# Shaping an antibody interface against a DUF3617 family protein

The target is a DUF3617 family protein from Methylobacteriaceae, possibly a single domain of it. Its binding site spans a helical face, nearby strands and the surrounding loops. The binder is an antibody Fv, made of heavy and light variable domains.

Target sequence: MLSSHGYSATITSLTGADTNSASMTGRVTREDAKEECERNSSNGEGLKPKALRACVEGTMKVEVGKSYGATADCAARSINASFGGRFMVQSDGAGSVRILDSKRQDLGGSTASGAPSIEDQFGKLCPATFERLKRKRT

Starting design: VH: QVQLQESGPGLVKPSETLSLTCAVSGYEDSGIYTFGWIRQPPGKGLEWIGSIRRNGSTNYNPSLKSRVTISVDTSKNQFSLKLSSVTAADTAVYYCAGYRLFSPMPANWGQGTLVTVSS VL: QSVLTQPPSVSAAPGQKVTISCSGSSSNYENAPISWYQQLPGTAPKRLIYDNNKRPSGIPDRFSGSKSGTSATLGITGLQTGDEADYYCGTFDVRFPVVFGGGTKLEIK

Modelled complex:
């Protein structure tokens, strides 16, 4: 997911997938804003139409003109994520990956750590590399 | 237009649970859909405690996570903080705050309420 | 302790300009937006700057922000005695989704 806080943004370009110069850019669309407004406001009742429009308009006012981007060196298994900086991606030996920060500390799997978003970005930039890492067993 | 107001006991005994409520008004047209708790010990800096989205999703400061519960009651437009097993180190002004969607940082703050942990 | 480093204090005369720095200790802050908050004595923090350099409605243009890499700067021009306050930078960290600097006390002399 491309955003400054792990929210979804629509990819508008992706080049060099699975190379040492993989790159993607994206932006928050009105559809992205509507999805997040609905997800973050629901507890079974949803937003009333006026409140939903206000959430979307307020979001787009801030997000218009912003571009989000991420880059990767897929051979080196490194990513400069759309938020939080640079990370390394390794096989966890059990069908998934782990995300290491610049101090080589595992972020863990929680959404609060940002690891799921970074993993998703790497999988888009380096799809073949990502599947190879997931297939490794130890 | 969003207004946030903390309430709860100002004095809590050691080992007990600190419990605060944040009443929210004016949020419908504001774009504020995530709410958080931040604290500030007297004379010290700001420390983020955690946040909750209206849908109930929570994020907690890892250093406090084992003692923190944040919950939401959307029928009352209220959010709450419970911090268990308090010590004197938990004495602080506690703020509730609101965040815009897609923004990682507080936009609006309540006035704060001092909570003292003392025997 | 904060991973965002600010000077403990700065001072300047009325009418002058001051800058307050905020330096991140990790490459994790390269793409993270910086916000700035003013805390007047005895009051709650107030947001001055978001997204590195944008002002919320009602914040005068004598407050400005910039960011380069993991370092950010708050600029205040035309200093007034009412600007005497603590100033905090803030951003997010992958381990602590909301992080504040240690704060800078601005003294107007």
């Amino acid at each position: 997911m491309l955003s400054s806080h792990g929210y979804s943004a629509t990819i508008t370009s992706l080049t060099g997938a699975d190379t040492n110069s993989a790159s993607m850019t994206g932006r928050v669309t009105r559809e992205d804003a509507k999805e997040e407004c609905e997800r973050n406001s629901s507890n079974g009742e949803g937003l009333k139409p006026k409140a939903l429009r206000a959430c979307v308009e307020g979001t787009m006012k801030v997000e218009v003109g912003k571009s989000y981007g991420a880059t990767a060196d897929c051979a080196a298994r490194s990513i400069n994520a759309s938020f939080g900086g640079r990370f390394m991606v390794q096989s966890d030996g059990a069908g998934s990956v782990r995300i290491l920060d610049s101090k080589r500390q595992d972020l863990g799997g929680s959404t609060a750590s940002g690891a799921p978003s970074i993993e998703d970005q790497f999988g888009k930039l380096c799809p073949a590399t990502f599947e190879r890492l997931k297939r490794k067993r130890t | 237009q969003v207004q946030l107001q903390e309430s709860g006991p100002g004095l809590v005994k050691p080992s007990e649970t600190l419990s605060l409520t944040c009443a929210v008004s004016g949020y419908e047209d504001s774009g504020i859909y995530t709410f958080g708790w931040i604290r500030q010990p007297p004379g010290k800096g700001l420390e983020w405690i955690g946040s909750i989205r209206r849908n109930g999703s929570t994020n907690y400061n890892p250093s406090l996570k084992s003692r923190v519960t944040i919950s939401v009651d959307t029928s009352k437009n209220q959010f709450s903080l419970k911090l268990s097993s308090v010590t004197a180190a938990d004495t602080a002004v506690y703020y509730c705050a609101g965040y815009r969607l897609f923004s990682p940082m507080p936009a609006n703050w309540g006035q704060g309420t001092l909570v003292t942990v003392s025997s | 302790q904060s991973v965002l480093t600010q000077p403990p204090s700065v001072s300047a005369a009325p009418g002058q300009k001051v800058t307050i720095s905020c330096s991140g200790s990790s490459s994790n802050y390269e793409n993270a937006p910086i916000s700035w908050y003013q805390q007047l004595p005895g009051t709650a923090p107030k947001r001055l700057i978001y997204d590195n350099n944008k002002r919320p409605s009602g914040i005068p243009d004598r407050f400005s922000g910039s960011k380069s890499g993991t370092s950010a700067t708050l600029g205040i021009t035309g200093l007034q005695t009412g600007d005497e306050a603590d100033y905090y930078c803030g951003t997010f960290d992958v381990r602590f989704p909301v992080v504040f600097g240690g704060g800078t006390k601005l003294e107007i002399k």

All structures and effects on binding here are computed rather than measured, so they may be mistaken. Numbering runs sequentially along each chain. Binder residues are labelled heavy or light, and unlabelled residues belong to the target. Each candidate is built on the incumbent, the best design so far, and its swaps are kept only if it comes out ahead.

## The heavy loops and the light-chain flank

The first candidate pairs heavy N55S in CDR-H2 with heavy P104S in CDR-H3, and comes out behind in the prediction. Heavy N55 hydrogen-bonds to the backbone of target R39 and N40, while heavy P104 rests against target H5. The candidate has no reliable pose; shorter reach or a looser loop could be responsible.

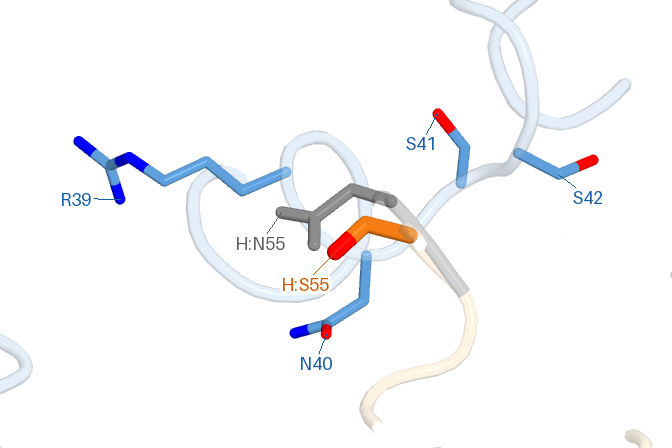
Heavy N55S is shown with the old side chain in gray, the new one in orange and target R39, N40, S41 and S42 in blue. The close-ups each come from a single predicted structure, whose polar contacts are dashed; some don't hold up in repeat predictions, and the text doesn't count them.

Heavy P104V with light S26T, in CDR-L1, also falls behind. The proline beside target H5 is again replaced, along with a serine that only grazes S102. The new contacts are uncertain. Both results suggest that proline's rigidity helps, though neither isolates it.

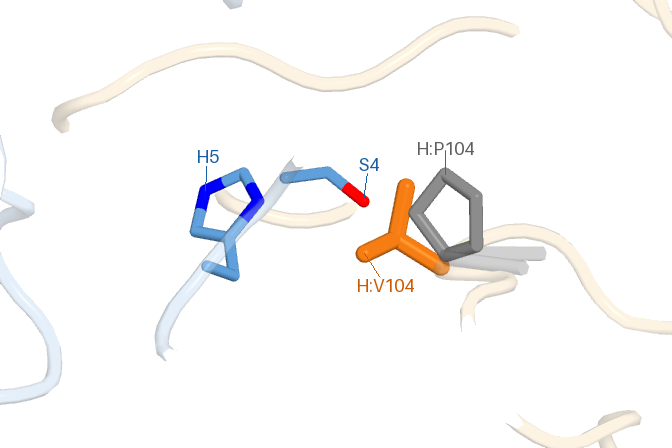
Heavy P104V appears beside target S4 and H5.

Heavy N55E alone trails the incumbent in the prediction, with no dependable pose. Glutamate is longer than asparagine and its charged side chain cannot donate a hydrogen bond, so it may suit the backbone around R39 and N40 poorly.

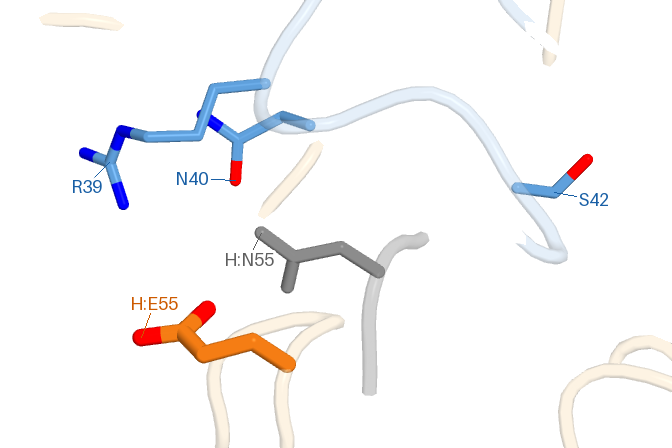
Heavy N55E is drawn with target R39, N40 and S42.

Combining heavy R53Y and light N28L puts the design behind. In the incumbent, heavy R53 in CDR-H2 hydrogen-bonds to Y7 and N40, and light N28 in CDR-L1 pairs its backbone with G84 and G85. Separate patches change at once, and without a trustworthy pose neither swap can be singled out.

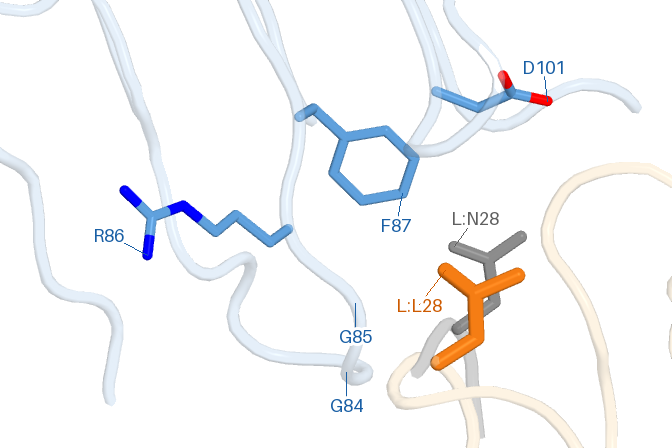
Light N28L lies near target G84, G85, R86, F87 and D101.

## Around the helical face

With heavy I32N and heavy T34I, both in CDR-H1, the candidate comes out far ahead in the prediction. Heavy I32 has no stable contact, whereas the asparagine settles against C55. Heavy position 34 merely trades a glancing contact with Y7 for one with N40.

More happens nearby: heavy G31 and heavy Y33 gain backbone hydrogen bonds to N40, and heavy R53 gains a salt bridge to E36, while some packing against S41, S82 and L107 is lost. The pair plausibly reseats the loop so that its backbone meets N40. Both swaps enter the new incumbent, their separate contributions unknown.

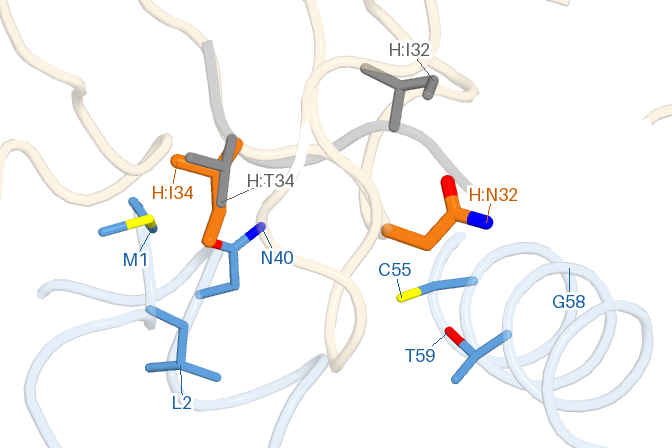
Heavy I32N and heavy T34I are shown near target N40, C55, G58 and T59, with the old binder laid onto the new pose.

Heavy R54F in CDR-H2 with light D51E in CDR-L2 lands far behind. Heavy R54 hydrogen-bonds to S41 and the backbone of N40, and light D51 forms a salt bridge with K66. No clear pose emerges. Phenylalanine lacks polar groups, and glutamate may carry the retained charge too far out.

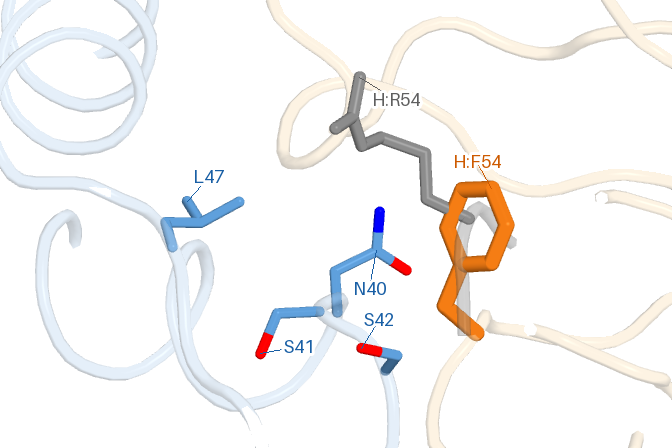
Heavy R54F appears with target N40, S41, S42 and L47.

The prediction places heavy Y33S with light S27T far behind as well. Heavy Y33 bonds to N40 through its backbone, and light S27 only brushes G85, R86 and S102. The new arrangement is unresolved, but the tyrosine ring might help hold CDR-H1 in shape.

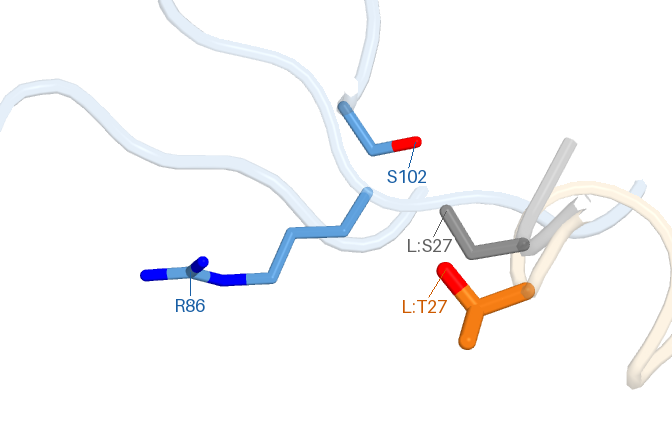
Light S27T is drawn beside target R86 and S102.

## The CDR3 loops and their neighbours

A candidate carrying heavy F102Y and light V94M comes out behind. Heavy F102 nestles among Y7, V28, A33, E36, T59 and E63. Tyrosine keeps most of this and adds a hydrogen bond to the S8 backbone, but loses A33. In CDR-L3, methionine exchanges valine's contact with F87 for F83, S113, G114 and I118. Elsewhere, contacts with A54 and Q105 appear and heavy R54 loses its bond to S41. Burying a hydroxyl or fitting a longer side chain may cost more than the added contacts return.

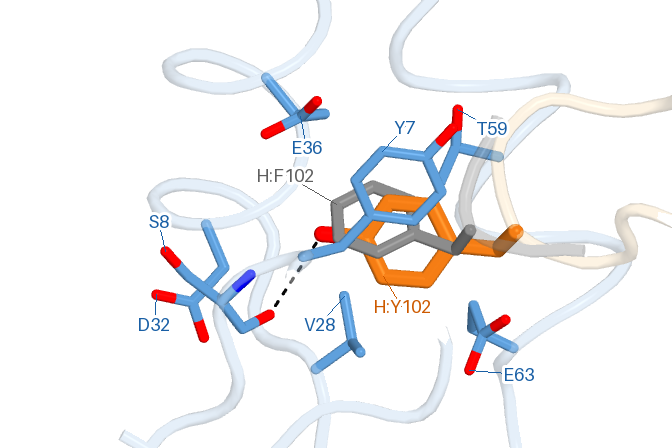
Heavy F102Y sits among target Y7, S8, V28, D32, E36, T59 and E63.

Heavy N59Y, a single swap in CDR-H2, falls far behind in the prediction. The asparagine has no lasting target contact, and the candidate cannot be placed reliably. Lost contacts at this position offer no explanation, though crowding by the larger ring is possible.

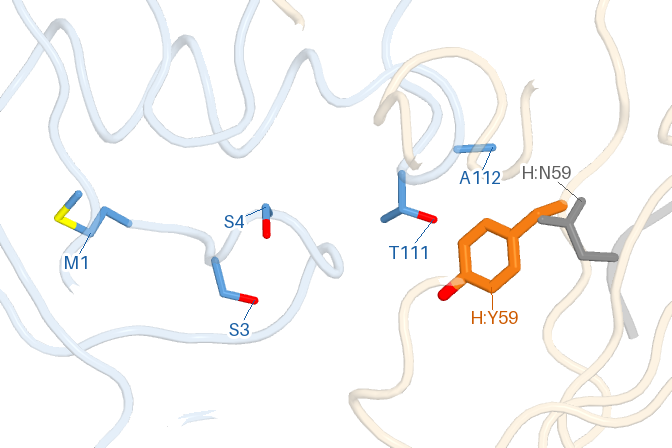
Heavy N59Y is shown with target M1, S3, S4, T111 and A112.

Light N31L together with light R95S finishes behind the incumbent. Light N31 hydrogen-bonds to the A81 backbone, which a leucine side chain cannot do; the replacement only skims G84. Light position 95 makes marginal contact before and after. Light N28 also loses its backbone bond to G85, and heavy-chain contacts with N40 and S41 thin out, suggesting a wider shift.

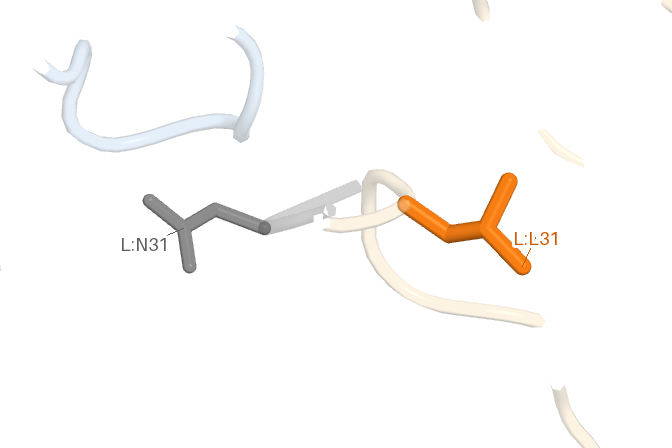
Light N31L is shown with the old binder laid onto the new pose and no target residue close enough to draw.

## Polar contacts near E36, N40 and K66

Heavy R53L plus heavy R100V leaves the design far behind, with no settled pose. Heavy R53 supplies the salt bridge to E36 and a hydrogen bond to N40, whereas heavy R100 in CDR-H3 scarcely reaches G58 and V62. Losing the former seems the likelier cause, although the swaps are not separated.

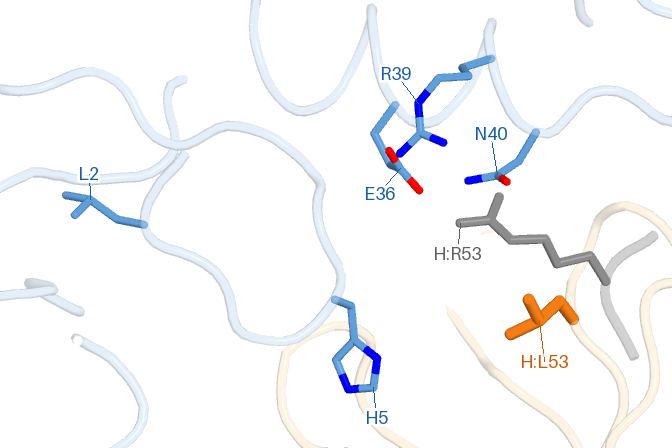
Heavy R53L appears near target H5, E36, R39 and N40.

On its own, heavy R54I comes out far behind in the prediction. The arginine bonds to N40 and S41; where isoleucine would sit is unclear. As with phenylalanine earlier, a hydrophobic side chain probably suits this polar stretch badly.

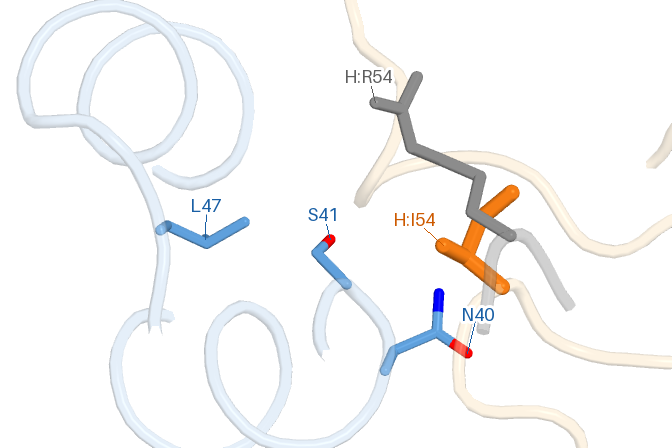
Heavy R54I is drawn with target N40, S41 and L47.

Heavy S51G with heavy R53N also trails by a wide margin and yields no credible pose. Heavy S51 has no steady target partner, but glycine could loosen CDR-H2. Asparagine remains polar, yet lacks the length and charge with which heavy R53 engages E36.

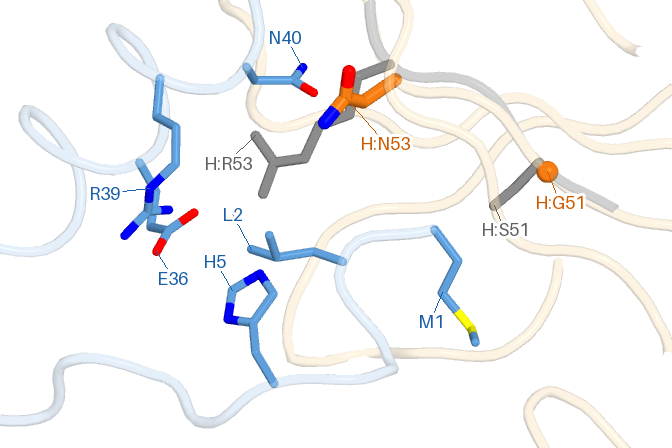
Heavy R53N and heavy S51G are laid onto the earlier pose near target H5, E36, R39 and N40.

The charge reversal light D51K puts the candidate far behind. The aspartate lies against K66 and forms a salt bridge with it. Although the new geometry is uncertain, replacing that attraction with repulsion between lysines is a natural explanation.

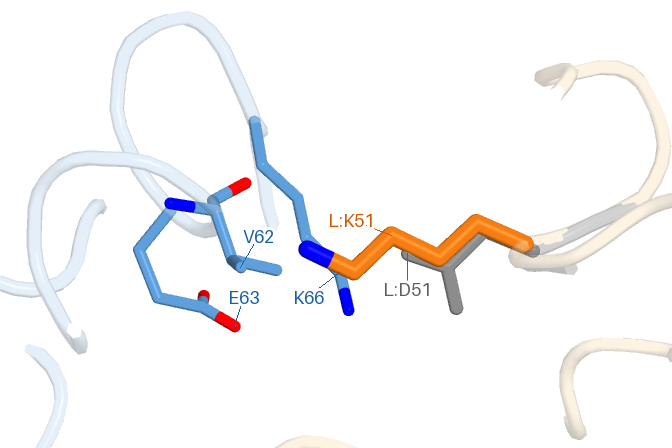
Light D51K is laid onto the earlier pose beside target V62, E63 and K66.

With heavy Y33I and heavy I52L, the design is again far behind in the prediction and cannot be positioned with confidence. Heavy Y33 provides a backbone bond to N40, while heavy I52 has no regular target contact. Either swap could disturb the loops' internal packing, but both replacements of this tyrosine accompany large setbacks.

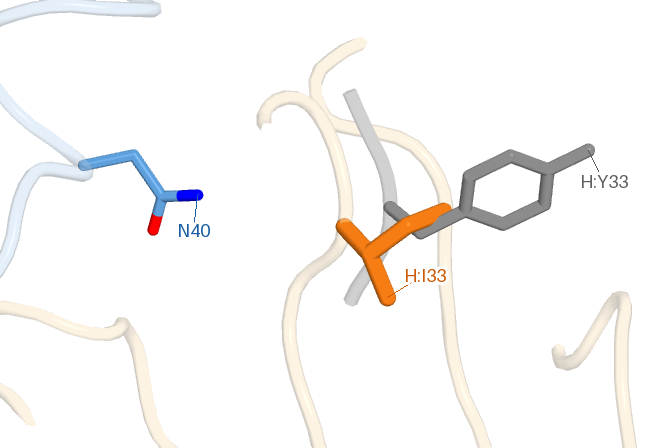
Heavy Y33I appears next to target N40.

## The strand edge and the N-terminal loop

Light N28D comes out ahead in the prediction. Aspartate keeps the backbone pairing with G85 and adds hydrogen bonds to the side chain and backbone of S102. Light E30 and light N31 gain backbone bonds to G84, as does light V94 to G114. The carboxylate may anchor CDR-L1 along the strand well enough to outweigh the nearby negative charge of D101. The swap joins the incumbent.

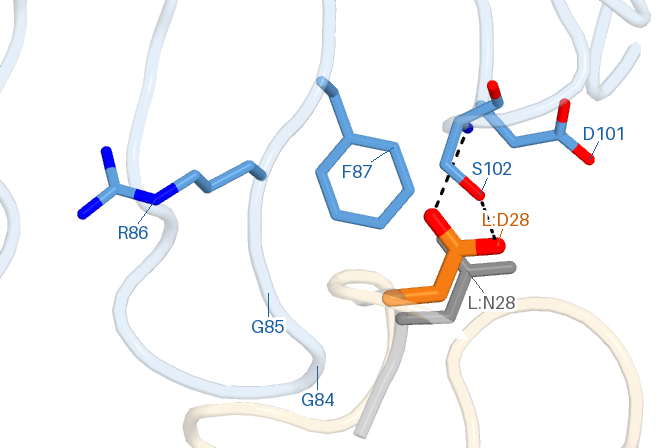
Light N28D is shown with target G84, G85, R86, F87, D101 and S102.

Heavy N59Y combined with light P97G, in CDR-L3, moves ahead, and both swaps are kept. In the incumbent, each original residue only brushes H5 and A112. The tyrosine now lies against target H5 and hydrogen-bonds to its backbone, while the glycine makes no steady contact. CDR-H2 rearranges: heavy R53 also bonds to that backbone but approaches the like-charged R39, heavy R54 releases S41 and changes its bond to N40, and heavy N55 loses its backbone pairing with N40.

Heavy N59Y alone falls far behind on the earlier incumbent, so context matters. Removing the proline may make room for the ring, but light N28D is also present now and could contribute.

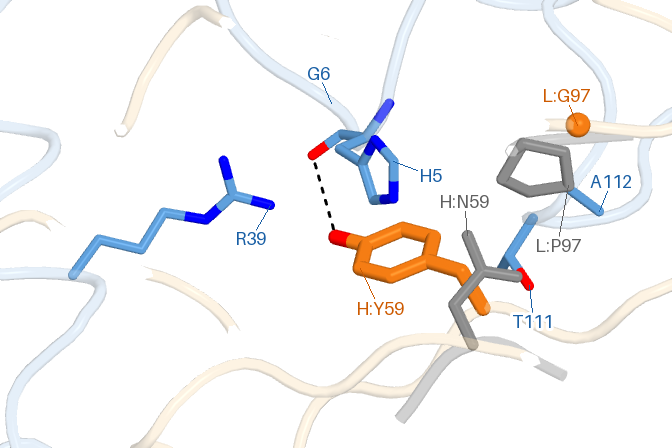
Heavy N59Y and light P97G are drawn with target H5, G6, R39, T111 and A112.

## The interface as a whole

The best design carries heavy I32N, heavy T34I, heavy N59Y, light N28D and light P97G. It comes out far ahead of the start in the prediction, with a confidently modelled interface.

Final design: VH: QVQLQESGPGLVKPSETLSLTCAVSGYEDSGNYIFGWIRQPPGKGLEWIGSIRRNGSTYYNPSLKSRVTISVDTSKNQFSLKLSSVTAADTAVYYCAGYRLFSPMPANWGQGTLVTVSS VL: QSVLTQPPSVSAAPGQKVTISCSGSSSDYENAPISWYQQLPGTAPKRLIYDNNKRPSGIPDRFSGSKSGTSATLGITGLQTGDEADYYCGTFDVRFGVVFGGGTKLEIK

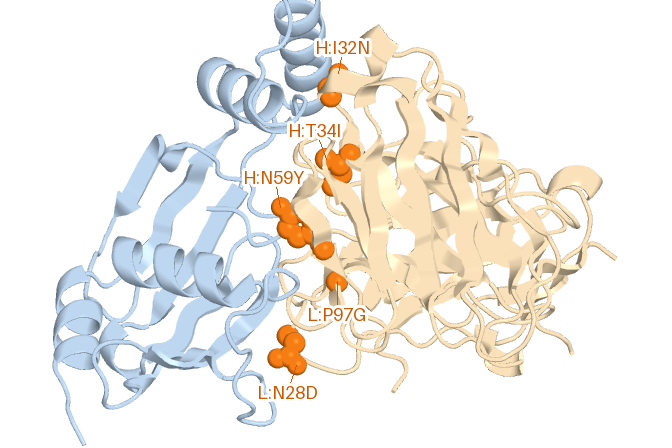
The whole final complex shows the target in pale blue, the binder in pale orange and the side chains that differ from the start as orange spheres.

On the helical face, the predictions favor hydrophobic heavy L101 and heavy F102 against Y7 and its neighbours, bordered by polar contacts. Heavy R53 offers a long positive side chain to E36, and light D51 a short negative one to K66. Around N40 they favor heavy R54, heavy N55 and a CDR-H1 backbone presented by heavy N32, heavy Y33 and heavy I34.

Along the strand at G84 to R86, they favor backbone pairing supported by the small polar side chains of light D28 and light N31. At target H5, aromatic heavy Y59 is favored only in the company of light G97 and light D28.

The predictions argue against hydrophobic replacements at the polar contacts around N40, glutamate at heavy position 55 and a positive charge facing K66. More tentatively, since the evidence comes from paired swaps, they favor leaving heavy Y33, heavy F102 and heavy P104 intact.